Student: How does an antibody grip a surface where lysines and arginines sit beside aromatic rings and exposed backbone? Covering such groups strips away water, which carries a cost. The target is the bacterial addiction module toxin RelE.

Target sequence: MQTIVELPEYIQRASRLLSEPEKKGIINYLASHPQSGAIMQGTGGIRKFRWASGNKGKSGGVRVIYYYYNKLIPLFLLTVFGKNEKDNLSKSERNELAKFANLLSKNYGEPDV

Starting antibody Fv: VH: QVQLVQSGAEVKKPGSSVKVSCKASGGIFSDFFISWVRQAPGQGLEWMGWIDPEDGNTNYAQKFQGRVIITADESSNTAYMELNSLKSEDTAVYYCAKNLEIQIGGAIEENSFAFDIWGQGTMVTVSS VL: DIVLTQTPLSLPVSLGDQASISCRSSQSVVHDDGETYFHWYLQKPGQSPKLLIYKVSNRFSGVPDRFSGSGSGTDFTLKISRVEAEDLGVYFCSQVNVQNVVTFGAGTKLELK

The two are predicted to dock like this:
Amino acid sequence: MQTIVELPEYIQRASRLLSEPEKKGIINYLASHPQSGAIMQGTGGIRKFRWASGNKGKSGGVRVIYYYYNKLIPLFLLTVFGKNEKDNLSKSERNELAKFANLLSKNYGEPDV
Amino acid sequence: QVQLVQSGAEVKKPGSSVKVSCKASGGIFSDFFISWVRQAPGQGLEWMGWIDPEDGNTNYAQKFQGRVIITADESSNTAYMELNSLKSEDTAVYYCAKNLEIQIGGAIEENSFAFDIWGQGTMVTVSS
Amino acid sequence: DIVLTQTPLSLPVSLGDQASISCRSSQSVVHDDGETYFHWYLQKPGQSPKLLIYKVSNRFSGVPDRFSGSGSGTDFTLKISRVEAEDLGVYFCSQVNVQNVVTFGAGTKLELK
């Protein structure tokens, strides 16, 4: 099981986009499957995955962005957005997340394979 | 149900370029990766690259790096594959294909690269 | 790149036979999320390939239960318990590596004796 930390932007957006059962479901899934999300190229370990939104069966659901390095540090839930809000992260946003990921990894051992 | 419809056959000269289109319908275009796979006459399948329409991220097979450009236009739900500096050995049927999305509870696994829907194929003939 | 070696390249059968097709990878195909993205396709003459088996052993929707996939590590097998005329064609294996690069086996032609 993986320790999970929700960052302020994730908390704020998730409160608007997800029900309490959905938020718990995301946490439970990532705690057991921390490497299931696709790595975002060029970000140093930032991952993305999609979570189905239960309230309207909307294909697309929400896009969850998180960081996983290894079991020694928490998995960080960075942000979340609905497919109808945002098509993708900008290059600037990706660069900011990559800088955050690099800072975290410098203080901890080897990444999980 | 998603359908992928490709542009028509092309005849090209060596040294030229070709751009094949792949129009998606019946789903949300930004939800699934599109790959390009080619098949020379009587030969096997050769993966060329993929695009994630959500963020424009691409990945190319090393053999095609520098010659292939894969793009996506969300306004028209169309992916494109452009192959430059054509040679006779580029004569092939070019397919687009999408990843199978696998729902596990609430999670949707998008990175399987199991190609569940294929376009009809586009014959590109390169001859002098 | 991971090389997939299929054997045999040609498999002559009579209708009703069992058939077994092997695909060996040059290195382990376990992805960094712990999953094995190893798949099988059938291509009939003049048609696009069709997905049969995904993630080693899962039959795709509409695929008859006479098809089964198995394997782990570097060795994978597709079995057909009773070959029917509609099963004739070329079978391809594929894999996805940790950089999300896809390769295919060279194909196995299932044909009548």
């Amino acid at each position: 099981m993986q320790t999970i930390v929700e960052l302020p932007e994730y908390i704020q957006r998730a409160s608007r986009l997800l029900s309490e059962p959905e938020k718990k479901g995301i946490i439970n899934y990532l705690a057991s499957h921390p490497q299931s999300g696709a790595i975002m190229q060029g970000t140093g370990g930032i991952r993305k995955f999609r979570w189905a939104s239960g309230n309207k069966g909307k294909s697309g659901g929400v896009r969850v962005i998180y960081y996983y390095y290894n079991k020694l540090i928490p998995l960080f839930l960075l942000t979340v957005f609905g497919k109808n809000e945002k098509d993708n992260l900008s290059k600037s946003e990706r660069n900011e997340l990559a800088k955050f990921a690099n800072l975290l990894s410098k203080n901890y051992g080897e990444p999980d394979v | 149900q998603v359908q992928l419809v490709q542009s028509g056959a092309e005849v090209k000269k060596p040294g030229s370029s070709v751009k094949v289109s792949c129009k998606a319908s019946g789903g949300i275009f930004s939800d699934f990766f599109i790959s390009w796979v080619r098949q020379a006459p009587g030969q096997g399948l050769e993966w060329m690259g993929w695009i994630d329409p959500e963020d424009g991220n691409t990945n190319y097979a090393q053999k095609f790096q520098g010659r292939v450009i894969i793009t996506a236009d969300e306004s028209s739900n169309t992916a494109y594959m452009e192959l430059n500096s054509l040679k006779s050995e580029d004569t092939a049927v070019y397919y687009c294909a999408k990843n199978l999305e696998i729902q596990i509870g609430g999670a949707i696994e998008e990175n399987s690269f199991a190609f569940d829907i294929w376009g009809q194929g586009t014959m590109v003939t390169v001859s002098s | 790149d991971i090389v997939l070696t299929q054997t045999p390249l040609s498999l002559p059968v009579s209708l009703g036979d069992q058939a077994s097709i092997s695909c060996r990878s040059s290195q382990s195909v376990v992805h960094d999320d712990g999953e094995t993205y190893f798949h099988w396709y059938l291509q009939k003459p003049g048609q696009s390939p069709k997905l049969l088996i995904y993630k080693v052993s899962n039959r795709f929707s509409g695929v008859p239960d006479r098809f089964s996939g198995s394997g782990s590590g570097t060795d994978f097998t597709l079995k057909i318990s009773r070959v029917e005329a509609e099963d004739l064609g070329v079978y391809f294996c594929s894999q996805v590596n940790v950089q999300n690069v896809v390769t295919f086996g060279a194909g196995t032609k299932l044909e009548l004796k």

Tutor: All the structures and binding effects here are computed predictions, not measurements. H: and L: mark the antibody's heavy and light chains, each numbered sequentially, and unprefixed residues belong to the target.

Student: What happens with H:glutamate 110 to tryptophan and L:aspartate 33 to leucine?

Tutor: Predicted binding is essentially unchanged, so the starting design remains the parent. The pose shifts, and H:Trp110 trades salt bridges with Arg50 and Arg63 for contact with Ser36, Gly37 and Ala38. L:Leu33 leaves Gln35 for His33 and Ser36. The new packing may offset the lost charge pairs.

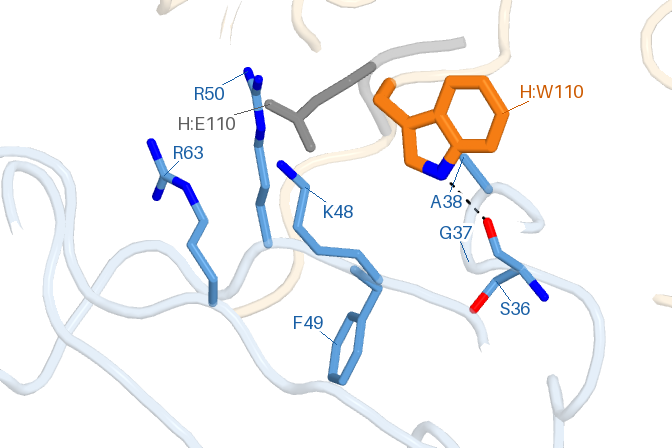
H:glutamate 110 to tryptophan near Ser36, Arg50 and Arg63, with the old side chain gray, the new one orange and target residues blue. In every panel, a dashed line is a polar contact in that particular model; the text follows the consensus of the predictions, so the two can differ.

Student: And H:isoleucine 104 to threonine with L:tyrosine 37 to arginine?

Tutor: Predicted affinity rises, and this mutant becomes the parent. Neither position holds a steady target contact before or after, so the contacts do not explain the gain.

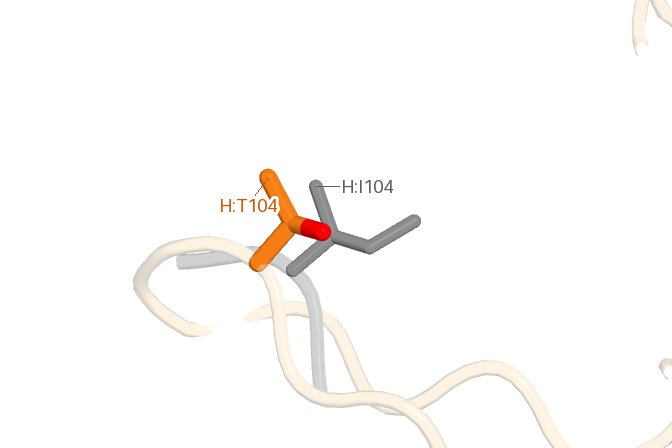
H:isoleucine 104 to threonine, with no target residue close enough to draw.

Student: What about H:serine 30 to threonine and H:isoleucine 108 to valine?

Tutor: The predicted effect is neutral, and the parent stays. Like isoleucine, H:Val108 pairs its backbone with that of Arg50 and rests against Arg50 and Ala52, so the missing carbon seems dispensable. H:Thr30 adds a hydrogen bond to Asn84 without evident benefit.

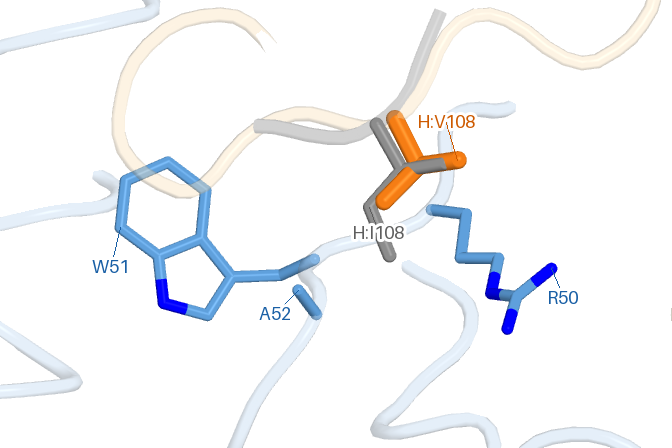
H:isoleucine 108 to valine beside Arg50, Trp51 and Ala52.

Student: Suppose we combine H:isoleucine 28 to alanine, H:isoleucine 108 to leucine and L:aspartate 32 to glutamate.

Tutor: That is expected to reduce affinity greatly. H:Ala28 loses faint contacts with Ser59 and Asn84, L:Glu32 keeps the Arg47 salt bridge but leaves Val113, and H:Leu108 retains the same partners. These small differences do not account for so large a drop.

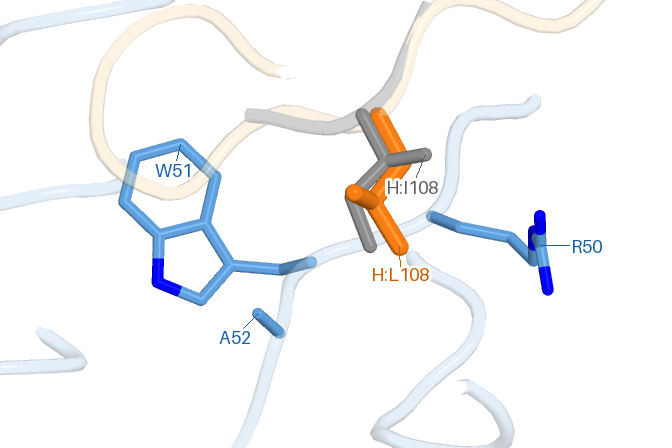
H:isoleucine 108 to leucine beside Arg50, Trp51 and Ala52.

Student: How about H:glutamate 110 to leucine, L:aspartate 33 to tyrosine and L:valine 98 to glutamate?

Tutor: Predicted binding is improved, and all three mutations enter the parent. In a shifted pose, H:Leu110 gives up the salt bridges but still lies against Arg50, which now pairs with H:Asp52. L:Tyr33 leaves Gln35 to nestle among Met1, Gln2, Pro34 and Lys71, hydrogen bonding to Gln2. Where valine had no steady partner, L:Glu98 hydrogen bonds to Gln35 and, through its backbone, to Arg47. Broader light chain contact plausibly helps, though no single mutation can take the credit.

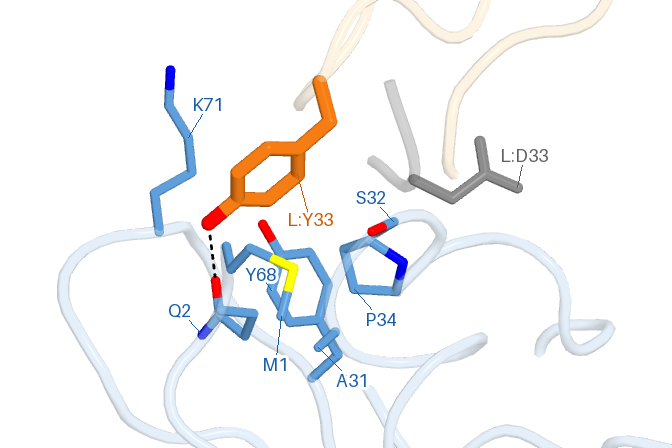
L:aspartate 33 to tyrosine near Met1, Gln2, Pro34 and Lys71, with the old binder laid onto the new pose.

Student: What do H:isoleucine 108 to histidine and L:tyrosine 33 to phenylalanine do?

Tutor: Predicted affinity falls. H:His108 keeps the backbone bond to Arg50 but no longer rests against that residue, touching Ala52 and Lys58. L:Phe33 occupies much the same patch as tyrosine but lacks the hydroxyl and loses the hydrogen bond to Gln2. Either loss could matter.

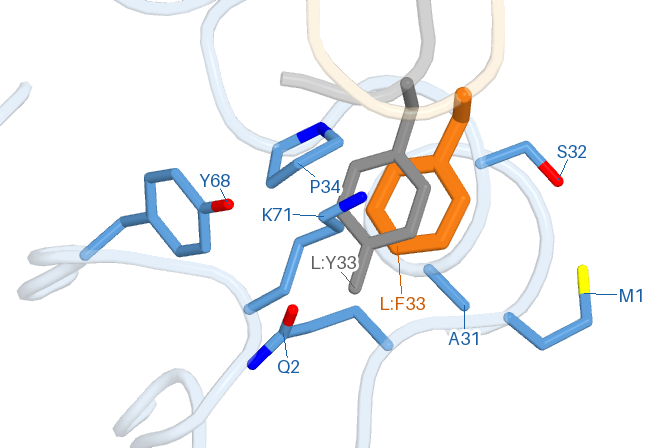
L:tyrosine 33 to phenylalanine near Met1, Gln2, Pro34 and Lys71.

Student: Consider H:aspartate 31 to asparagine, L:aspartate 32 to threonine and L:glutamate 98 to aspartate.

Tutor: The predicted effect is strongly negative. L:Asp98 loses the bonds to Gln35 and Arg47, and L:Thr32 exchanges Tyr68 and Lys71 for Gln35. H:Asn31 and H:Glu101 engage Arg50, but H:Asp52 and H:Glu54 lose their salt bridges to it. The damage may be spread over both chains.

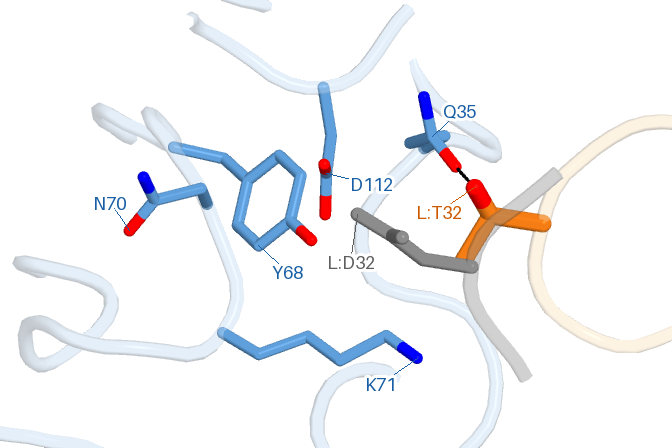
L:aspartate 32 to threonine near Gln35, Tyr68 and Lys71.

Student: And H:aspartate 55 to leucine with L:aspartate 32 to glutamine?

Tutor: Predicted binding is about the same, so the parent is kept. H:Leu55 loses salt bridges to Lys48 and Arg94, yet leans against Lys48 and bonds to Arg94 through its backbone. L:Gln32 only grazes Gln35, Tyr68 and Lys71. Neither aspartate appears essential, although a new salt bridge from H:Asp31 to Arg50 may compensate.

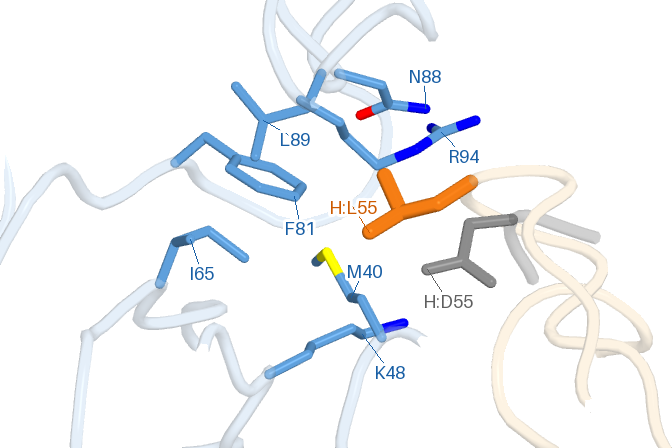
H:aspartate 55 to leucine near Lys48, Asn88 and Arg94.

Student: What of H:aspartate 55 to asparagine, H:leucine 110 to isoleucine and L:aspartate 32 to lysine?

Tutor: This mutant is expected to reduce affinity. H:Asn55 loses the salt bridges and only brushes Met40 and Lys48, perhaps lacking the packing that leucine offers there. H:Asp52 and H:Glu54 also let go of Arg50. The gains, including H:Ile110 reaching Ala38 and Lys48 and L:Lys32 pairing with Asp112, apparently fall short.

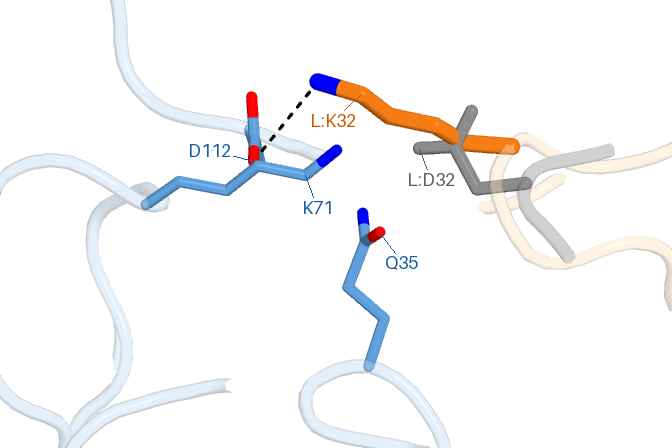
L:aspartate 32 to lysine near Gln35, Lys71 and Asp112, with the old binder laid onto the new pose.

Student: Take H:aspartate 52 to tyrosine, H:glycine 106 to valine and H:isoleucine 108 to glutamate.

Tutor: Predicted affinity falls sharply. H:Tyr52 touches Lys48 but cannot form the aspartate's salt bridges to Lys48 and Arg50. H:Val106 adds contact with Trp51 and H:Glu108 gains a salt bridge to Arg50, both keeping their backbone bonds. One reading is that an acid's placement matters more than the total charge.

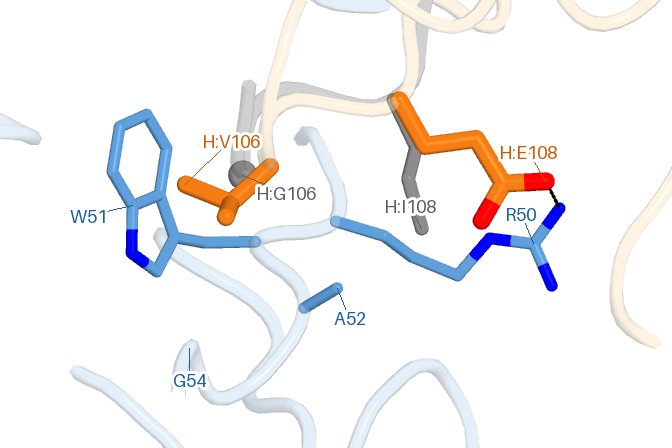
H:isoleucine 108 to glutamate and H:glycine 106 to valine beside Arg50, Trp51 and Ala52.

Student: What follows from H:isoleucine 108 to threonine, H:asparagine 111 to alanine and L:asparagine 100 to valine?

Tutor: Predicted binding is reduced. H:Thr108 keeps its backbone bond but loses the packing against Arg50 and Ala52. H:Ala111 gives up hydrogen bonds to the backbone of Gln35, Ser36 and Gly37, and L:Val100 loses the one to Ile39. Amides suit exposed backbone because they both donate and accept hydrogen bonds, so their removal probably contributes.

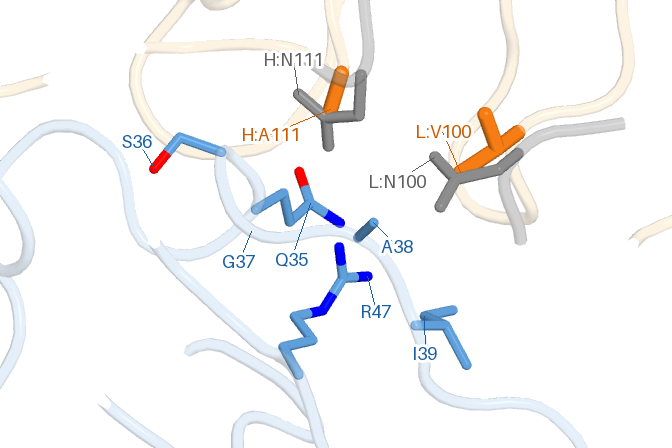
H:asparagine 111 to alanine and L:asparagine 100 to valine along Gln35 to Ile39.

Student: And H:asparagine 57 to aspartate, H:threonine 58 to serine and H:threonine 104 to serine?

Tutor: The predicted effect is large and negative. H:Asp57 loses its bond to the Ile39 backbone and pairs with Lys48, while H:Glu54 loses its salt bridge to Lys48 and H:Asp52 its bridge to Arg50. The added acid may compete with those already in place. H:Ser104 also loosens the contact that threonine makes with Tyr29 in this parent, and H:Ser58 stays marginal.

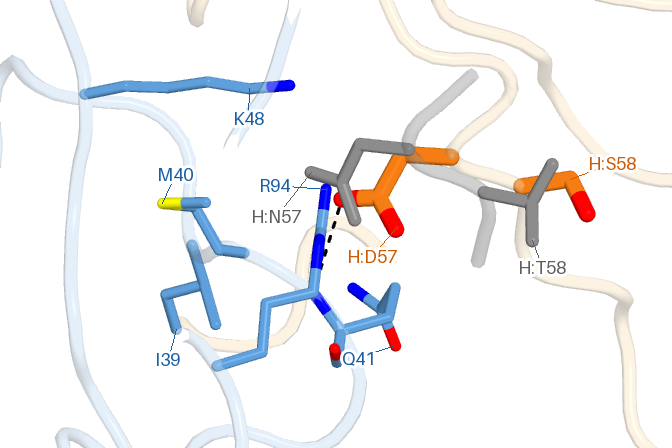
H:asparagine 57 to aspartate and H:threonine 58 to serine near Ile39, Gln41 and Lys48.

Student: How do H:aspartate 52 to proline, H:leucine 110 to phenylalanine and L:arginine 37 to glutamine fare?

Tutor: Together they are expected to reduce affinity substantially. H:Pro52 has no steady target contact, so its salt bridges are gone, and proline may also distort the loop. H:Phe110 still lies against Arg50, and L:Gln37 loses only a glancing contact with Gln35. That makes proline the likeliest cause, though it is not isolated.

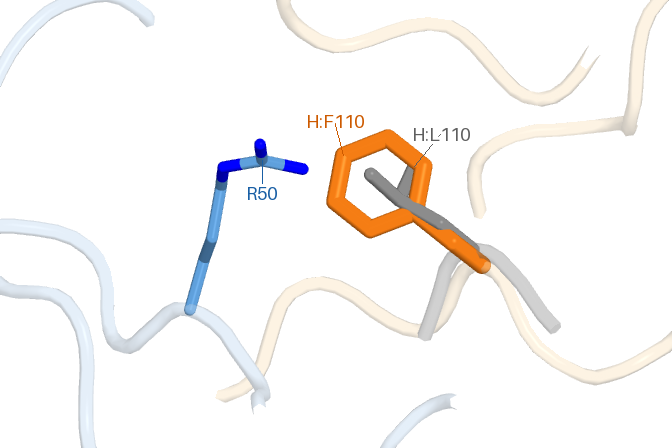
H:leucine 110 to phenylalanine beside Arg50.

Student: What about H:threonine 58 to aspartate, H:glutamate 109 to tyrosine and L:asparagine 100 to aspartate?

Tutor: Predicted affinity holds roughly steady, and the parent stays. H:Asp58 remains at the fringe of Gln41, H:Tyr109 settles against Ser36, and L:Asp100 loses the bond to the Ile39 backbone. These positions may be tolerant, or small gains and losses may cancel.

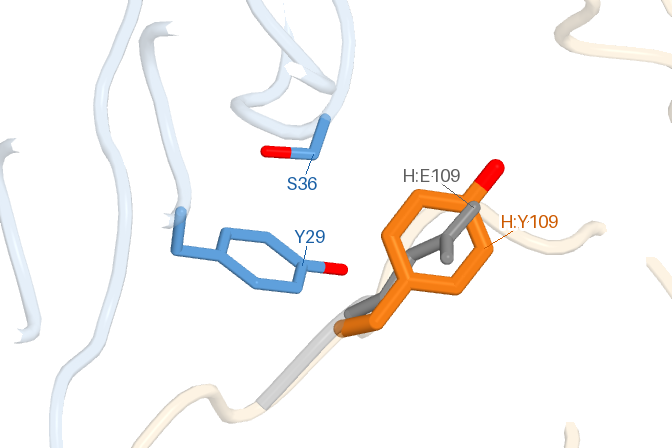
H:glutamate 109 to tyrosine near Tyr29 and Ser36.

Student: And H:aspartate 52 to asparagine, H:aspartate 55 to asparagine and L:glutamate 98 to glutamine?

Tutor: Predicted binding is greatly reduced, and the antibody adopts a different pose. H:Asn52 and H:Asn55 lose the salt bridges to Lys48, Arg50 and Arg94, while L:Gln98 has no steady partner. Each amide is about the size of the acid it replaces, which suggests that charge at one or more of these positions holds the pose.

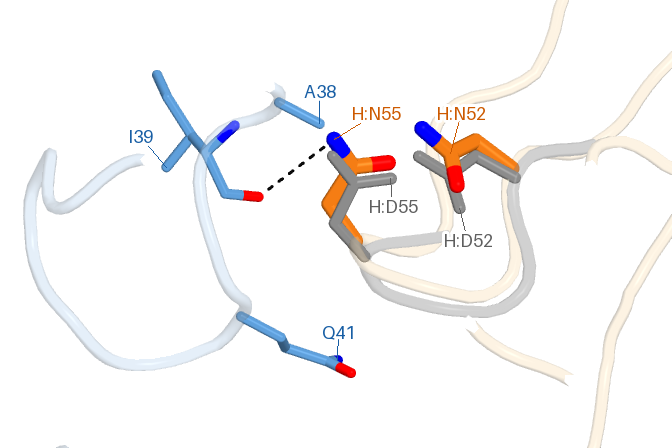
H:aspartate 55 to asparagine and H:aspartate 52 to asparagine near Ala38, Ile39 and Gln41, with the old binder laid onto the new pose.

Student: Which design comes out best?

Tutor: It is the parent carrying H:Thr104, H:Leu110, L:Tyr33, L:Arg37 and L:Glu98, whose predicted binding is greatly improved over the start, with a confidently modelled interface.

Final sequence: VH: QVQLVQSGAEVKKPGSSVKVSCKASGGIFSDFFISWVRQAPGQGLEWMGWIDPEDGNTNYAQKFQGRVIITADESSNTAYMELNSLKSEDTAVYYCAKNLEIQTGGAIELNSFAFDIWGQGTMVTVSS VL: DIVLTQTPLSLPVSLGDQASISCRSSQSVVHDYGETRFHWYLQKPGQSPKLLIYKVSNRFSGVPDRFSGSGSGTDFTLKISRVEAEDLGVYFCSQVNEQNVVTFGAGTKLELK

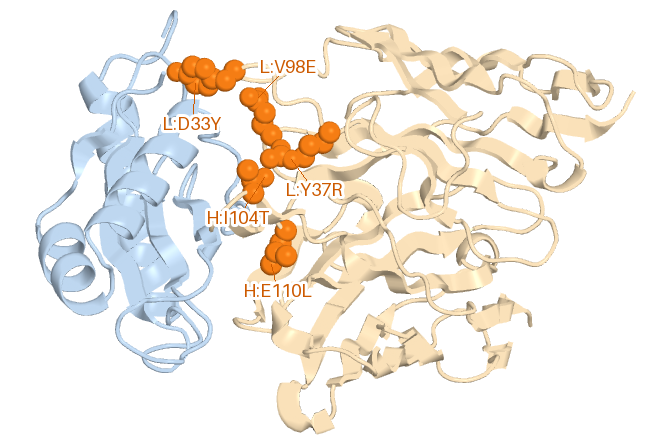
The final complex, with the target pale blue, the binder pale orange and side chains that differ from the start as orange spheres.

Student: So what does this target want from a binder?

Tutor: The predictions favor well-placed acids facing Lys48, Arg50, Arg63 and Lys83, especially H:Asp52 and H:Glu54. They favor backbone pairing from H:Gly106 and H:Ile108 to the strand at Ala52 and Arg50, with H:Ala107 against Tyr29, Phe49 and Trp51. A nonpolar, beta-branched side chain, isoleucine or valine, suits H:108, and leucine serves at H:110. Along the target's loops, they favor the amides H:Asn57 and H:Asn111 against exposed backbone, a hydroxyl-bearing ring at L:33, and glutamate at L:98.

They disfavor removing the acid at H:52, crowding in another at H:57, shortening or neutralizing L:Glu98, and putting leucine or polar residues at H:108. Because every mutant combines several mutations, each of these preferences remains an inference.